User: The target is an ABC transporter domain-containing protein from Chloroflexi bacterium RBG_13_50_10.

Target sequence: MGLMERAKDQVRKFSGGMKRRLSIAMALVSDPQVLFLDEPTLGLDPQARRAIWEHIAGLKGKKTILLTTHYMEEADSLSDRIGIIDEGRVVALGTSQELKKNLFGMRNMVVSTESLTAEVIADLHNKYSRVAVTKGQLKISHKDLDFKEIVNHLHSRGVTVYSAALEQPTLEDVFIQITGKKLRD

Starting nanobody, numbered sequentially: QVQLVESGGGSVQAGGSLRLSCAASGSSSPLNIMGWYRQAPGKQRELVAAINNLGGTEYADFVKGRFTISRDNAKNTVYLQMNSLKPEDTAVYYCKAIDLRGGVGVGGIQYWGQGTQVTVSS

The predicted pose of the binder on its target:
Amino acid sequence: MGLMERAKDQVRKFSGGMKRRLSIAMALVSDPQVLFLDEPTLGLDPQARRAIWEHIAGLKGKKTILLTTHYMEEADSLSDRIGIIDEGRVVALGTSQELKKNLFGMRNMVVSTESLTAEVIADLHNKYSRVAVTKGQLKISHKDLDFKEIVNHLHSRGVTVYSAALEQPTLEDVFIQITGKKLRD
Amino acid sequence: QVQLVESGGGSVQAGGSLRLSCAASGSSSPLNIMGWYRQAPGKQRELVAAINNLGGTEYADFVKGRFTISRDNAKNTVYLQMNSLKPEDTAVYYCKAIDLRGGVGVGGIQYWGQGTQVTVSS
């Protein structure tokens, strides 16, 4: 009790990541066999989040860890097995590789751009399996993506491309496949 | 309660074409994976082609570009366009659908059609 009050006073001066690491350390004081981590990196900046990930990774193999998160990259990075919950039910369970198998090798191309027109977006929808446009970002999901062909096509249509990258499929892609729903931030 | 009804099978001469259709009923949403398997007498059922609800496809190696799978999510229907048919393609062709939402692990709930005969004569 008194130790927790002192820890609270000191923690006000720490970053969110340091506060979260302290909270995890406090949960480990009793040397539990099973550790529950509910949204362990919620609200942390990327550097702090990765520090927590490294700490949790150090516990793997030593403890049984049940982790909840709405960050799909976190689930993918930390988990041996992943359960996807939708509408209060487990709708998928498996390793990351097992869950991604049903994407049939689809890959993502993420393009940072401005000045996409509705005409270009419609053309992309006609040609590729999935096209998503958000704040200055275009994501194309397709099997056997041709990076050069897509960039050249965008240039020929007068679209400015700031960057482009091919990315492996994600657990977000799995969630969308299974549920038909878009994820929240 | 999902039911799969195949159509479009029949007899054709080698080099000909057929288009198979499979309509799914009894589902409120598009099925996550739909596809075609075939089984010749005395052989095991084998994958021909599959398509997921995101448009991703897989083909067996023996297809070699001769078959094309497609789907209409609004009609919950999958199609198999079969060109350049060979006598070796003679088999019963089965529609398969998978509802990934109802499964545990990677399998999902699987549904099969009753099959449609494809016969390719030389």

Model: All structures and binding outcomes here are predictions, not measurements.

User: What happens with phenylalanine in place of both Ser29 and Leu54 in the binder?

Model: Ser29 has no steady contact, while Leu54, in CDR2, rests against target Met106 and Gln177. The pair is computed to be favorable and becomes the current lead. Phe54 keeps both partners, adds target Leu103, Arg130 and Ile176, and forms a backbone hydrogen bond to Ser129. Phe29 makes no steady contact, so the larger ring at 54 probably helps by filling a partly hydrophobic patch, though neither mutation is tested alone.

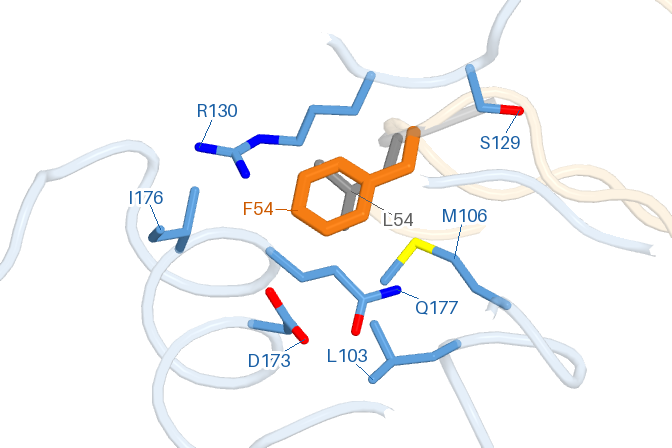
Phenylalanine in place of Leu54 near target Leu103, Met106 and Ile176, with the old side chain gray, the new orange and the target blue. Throughout, dashed lines are the polar contacts of just the one model drawn; the text follows the consensus of the predictions, so the two can differ.

User: What about lysine in place of Glu58 and threonine in place of Ile98?

Model: Glu58 lies against target Phe104; Ile98, in CDR3, has no steady partner. This candidate is computed to be neutral, so the current lead stays. Lys58 still meets Phe104, suggesting that the side chain's carbon stretch matters more than its charge. Thr98 gains no contact.

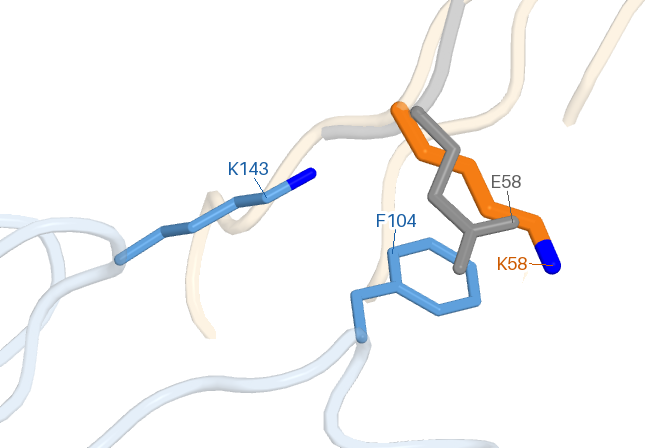
Lysine in place of Glu58, with target Phe104 and Lys143.

User: And glutamine in place of Asn52, glutamine in place of Leu100 and lysine in place of Arg101?

Model: Asn52 hydrogen-bonds to the backbone of target Asn102 and touches Phe104. Leu100 contacts target Asn102 and Ile178, and Arg101 contacts Ile178 and Thr179. Together the mutations are computed to be strongly unfavorable, leaving no reliable binding geometry. Lengthening residue 52 may misplace its hydrogen bond, and a polar residue 100 may suit Ile178 poorly, but the effects cannot be separated.

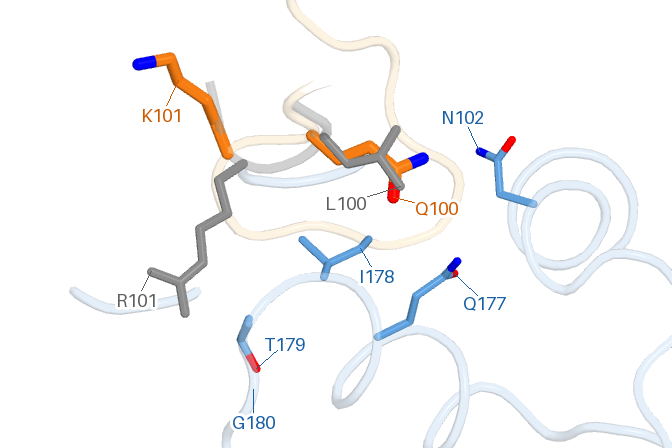
Glutamine in place of Leu100 and lysine in place of Arg101, overlaid on the earlier pose near target Asn102, Ile178 and Thr179.

User: Suppose lysine in place of Glu58 comes with alanine in place of Ser28?

Model: Glu58 touches target Phe104, and Ser28, in CDR1, nothing consistently. The computed effect is negligible, and neither is kept. Ala28 finds no partner, while lysine again preserves the Phe104 contact.

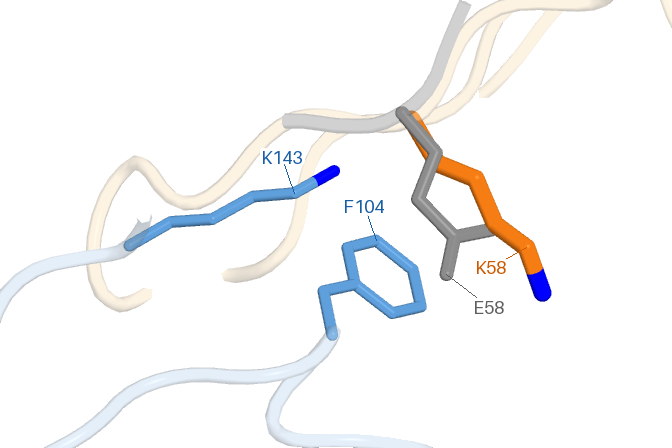
Lysine in place of Glu58, beside target Phe104 and Lys143.

User: How about histidine in place of Ile33, serine in place of Gly55 and isoleucine in place of Glu58?

Model: Ile33 sits against target Asn102 and Phe104, Gly55 grazes Ser129, and Glu58 meets Phe104. This set is computed to be highly unfavorable, with no dependable placement. Two contacts with Phe104 change at once, which may disrupt packing around its ring; losing glycine's flexibility could also contribute.

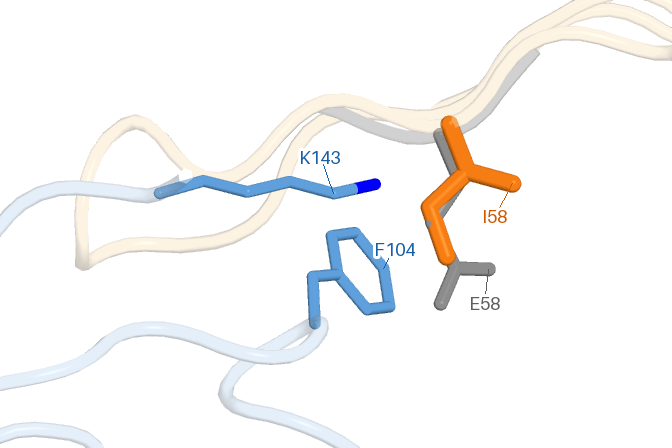
Isoleucine in place of Glu58, superimposed on the earlier pose by target Phe104 and Lys143.

User: What does isoleucine in place of Pro30 do?

Model: Pro30, in CDR1, has no lasting target contact. The swap is computed to be neutral and is not retained. Ile30 also finds no partner, and elsewhere binder Val106 loses a backbone hydrogen bond to target Asn102.

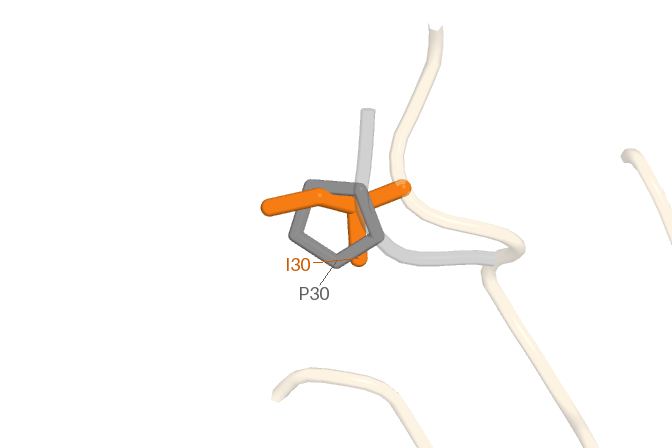
Isoleucine in place of Pro30, with no target residue close enough to draw.

User: And tryptophan in place of Ile51?

Model: Ile51, in CDR2, only brushes target Phe104. On its own, this mutation is computed to be severely unfavorable, and no convincing complex emerges. Position 51 usually faces into a nanobody's core, so the bulky ring may distort the loop that meets Phe104.

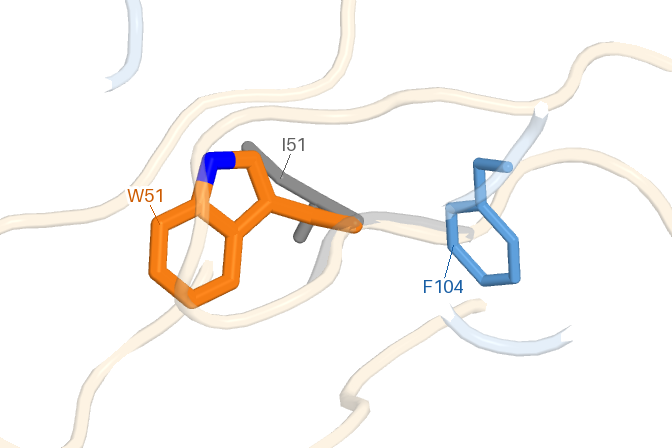
Tryptophan in place of Ile51, overlaid on the earlier pose near target Phe104.

User: What about asparagine in place of Gly103?

Model: This CDR3 glycine skims target Val90 and Val91. The result is computed to be about even, so the current lead stands. Asn103 has no steady partner. Binder Val104 gains target Val90, Val91 and Ala92, while binder Val106 loses Glu98, Leu99 and Asn102, apparently an even trade.

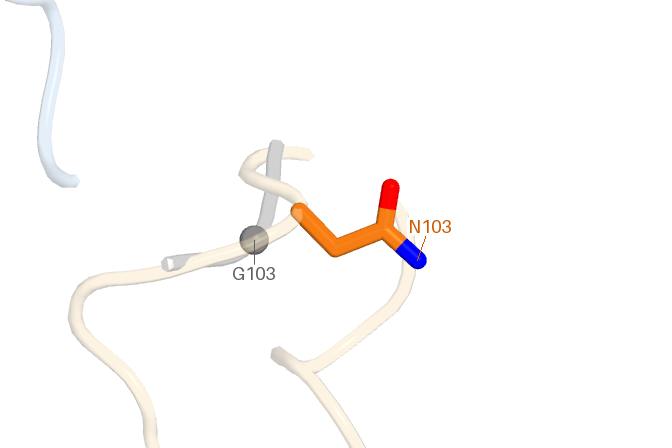
Asparagine in place of Gly103, with no target residue within drawing range.

User: Then tyrosine in place of Glu58 and serine in place of Gly103?

Model: Glu58 borders target Phe104, and Gly103 lightly touches Val90 and Val91. The combination is computed to be unfavorable. The binder docks differently, with Tyr58 against target Ser30 and Ser103 making no steady contact. Since position 103 tolerates asparagine, tyrosine's bulk is the likelier cause, though that is unproven.

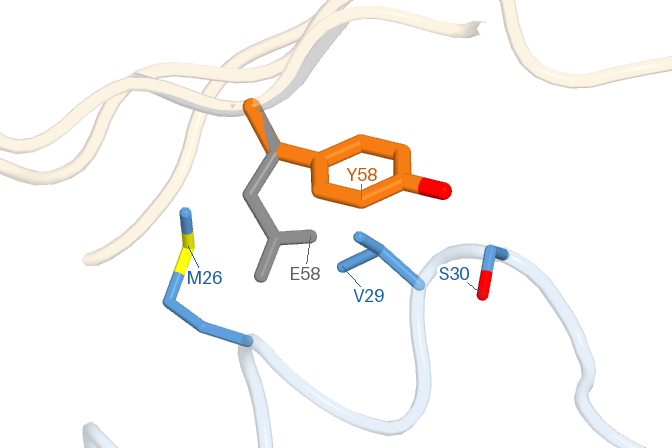
Tyrosine in place of Glu58 near target Met26, Val29 and Ser30, with the old binder superimposed on the new pose.

User: What of valine in place of Ile33 and proline in place of Arg101?

Model: Ile33 contacts target Asn102 and Phe104; Arg101 lies along Ile178 and Thr179. These mutations are computed to be very unfavorable, yielding no trustworthy pose. Valine shortens a packing side chain, while proline removes arginine's reach and constrains CDR3. Either could be responsible.

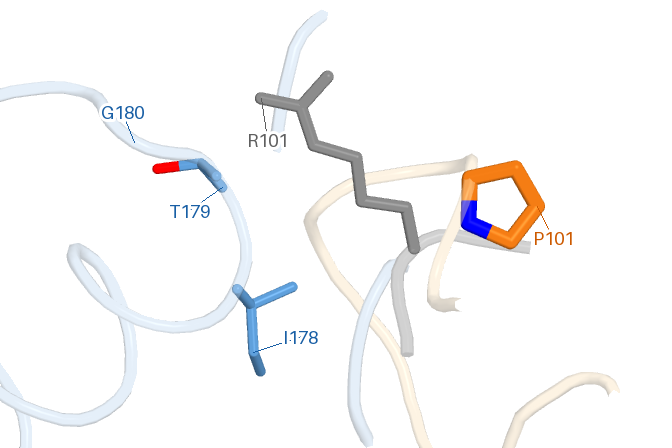
Proline in place of Arg101, laid over the earlier pose beside target Ile178 and Thr179.

User: How about isoleucine in place of Pro30, asparagine in place of Gly56 and arginine in place of Gly102?

Model: Pro30 and Gly102 lack steady contacts, and Gly56 grazes target Phe104 and Ser129. Computed to be favorable, this candidate becomes the current lead with all three mutations. Asn56 rests on target Met106 and hydrogen-bonds to Ser129, Arg102 just reaches Arg89, and Ile30 has no steady partner. Asn56 plausibly contributes most, its amide suiting serine's polarity, but it is not tested alone.

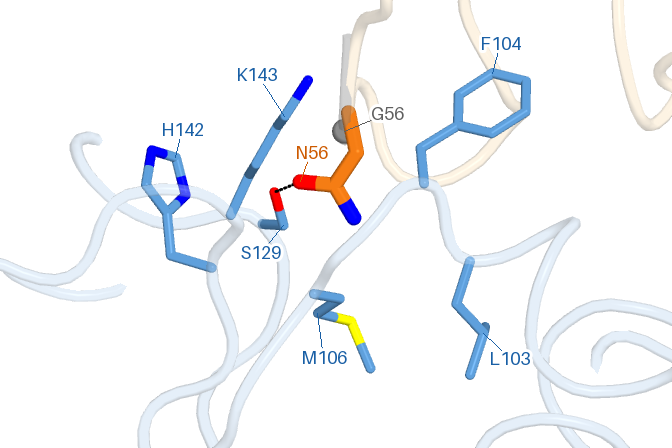
Asparagine in place of Gly56, among target Phe104, Met106 and Ser129.

User: And isoleucine in place of Leu31?

Model: Leu31, in CDR1, has no steady hold on the target. The mutation is computed to be favorable and joins the current lead. Ile31 makes no steady contact either, but its neighbors now do: Ser28 and Ile30 form backbone-to-backbone hydrogen bonds with target Leu183 and Lys181, respectively, and Phe29 leans on Lys182. Binder Arg101 loses its Ile178 contact. Isoleucine branches near the backbone, which may favor an extended CDR1 that pairs with the target's tail.

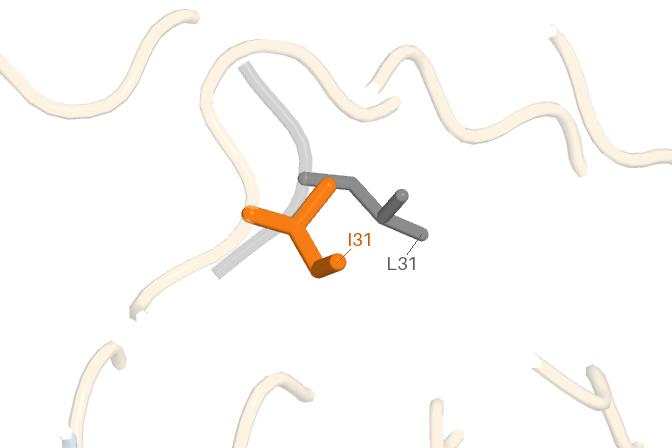
Isoleucine in place of Leu31, with no target residue near enough to show.

User: What about lysine in place of Asn52 and valine in place of Leu100?

Model: Asn52 bonds to the backbone of target Asn102 and touches Phe104, while Leu100 meets Asn102 and Ile178. The pair is computed to be sharply unfavorable, with no credible docking. Lysine may be too long for that hydrogen bond, or valine too short to pack well.

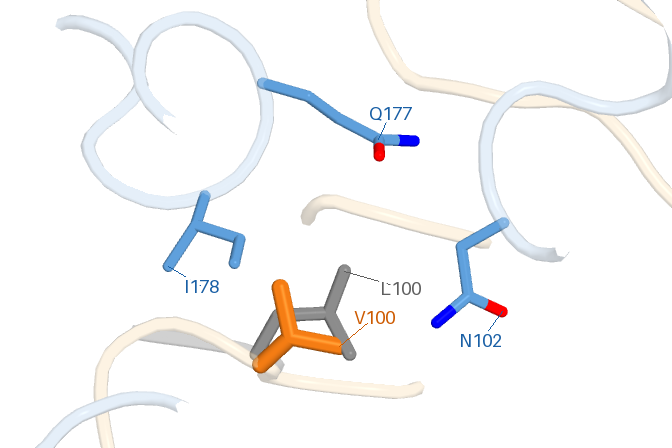
Valine in place of Leu100, overlaid on the earlier pose near target Asn102 and Ile178.

User: And histidine in place of Phe54, tyrosine in place of Arg101 and isoleucine in place of Val106?

Model: Phe54 fills the patch around target Leu103, Met106 and Ile176. Arg101 now forms salt bridges with Asp86 and Glu87 and bonds to Thr179's backbone. Val106 contacts target Glu98, Leu99 and Asn102. The trio is computed to be strongly unfavorable, and its placement is uncertain. Histidine is more polar than phenylalanine and tyrosine cannot form salt bridges, so several losses may combine.

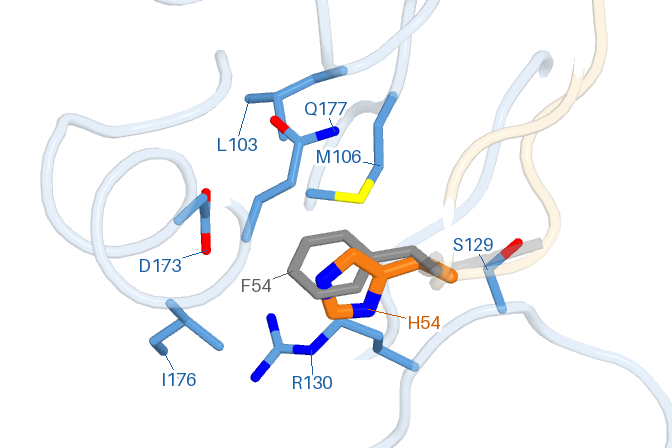
Histidine in place of Phe54, set on the earlier pose among target Leu103, Met106 and Ile176.

User: What about asparagine in place of Ser28, serine in place of Ile30 and arginine in place of Gly105?

Model: Ser28 and Ile30 pair with the backbone of target Leu183 and Lys181, Ile30 also packs against Lys181, and Gly105 skims Val91, Ala92 and Leu93. This candidate is computed to be heavily unfavorable. None of the new residues holds a steady contact, and Phe29 loses target Lys182. The mutations may unsettle CDR1's pairing, or arginine may crowd CDR3.

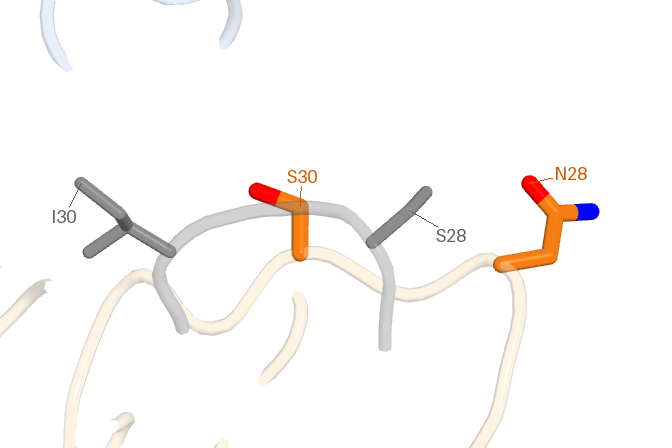
Asparagine in place of Ser28 and serine in place of Ile30, with the old binder laid on the new pose and no target residue close enough to draw.

User: Which design comes out best, and what does this target want?

Model: The current lead, carrying Phe29, Ile30, Ile31, Phe54, Asn56 and Arg102, is computed to be far more favorable than the start, with a confidently predicted interface.

Final sequence: QVQLVESGGGSVQAGGSLRLSCAASGSSFIINIMGWYRQAPGKQRELVAAINNFGNTEYADFVKGRFTISRDNAKNTVYLQMNSLKPEDTAVYYCKAIDLRRGVGVGGIQYWGQGTQVTVSS

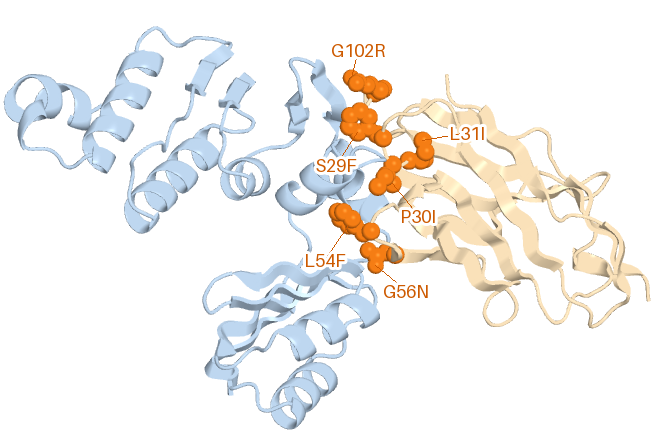
The final complex, with the target pale blue, the binder pale orange and side chains that differ from the start as orange spheres.

The predictions favor an aromatic ring at binder position 54 against target Leu103, Met106 and Ile176, a small amide at 56 for Ser129, and isoleucine at 31, which seems to help CDR1 pair with target Lys181 through Leu183.

They also favor keeping binder Ile33 and Leu100 for hydrophobic packing at target Phe104 and Ile178, Asn32, Asn52 and Asn53 for hydrogen bonds to the target's backbone, and Arg101 for acidic Asp86 and Glu87. Position 58 accepts a long, flexible side chain of either charge.

They disfavor tryptophan at 51 and, less certainly, a ring or branched side chain at 58. Every candidate altering 33, 52, 100 or 101 is computed to be strongly unfavorable, although each carries several mutations, so no single one can be blamed.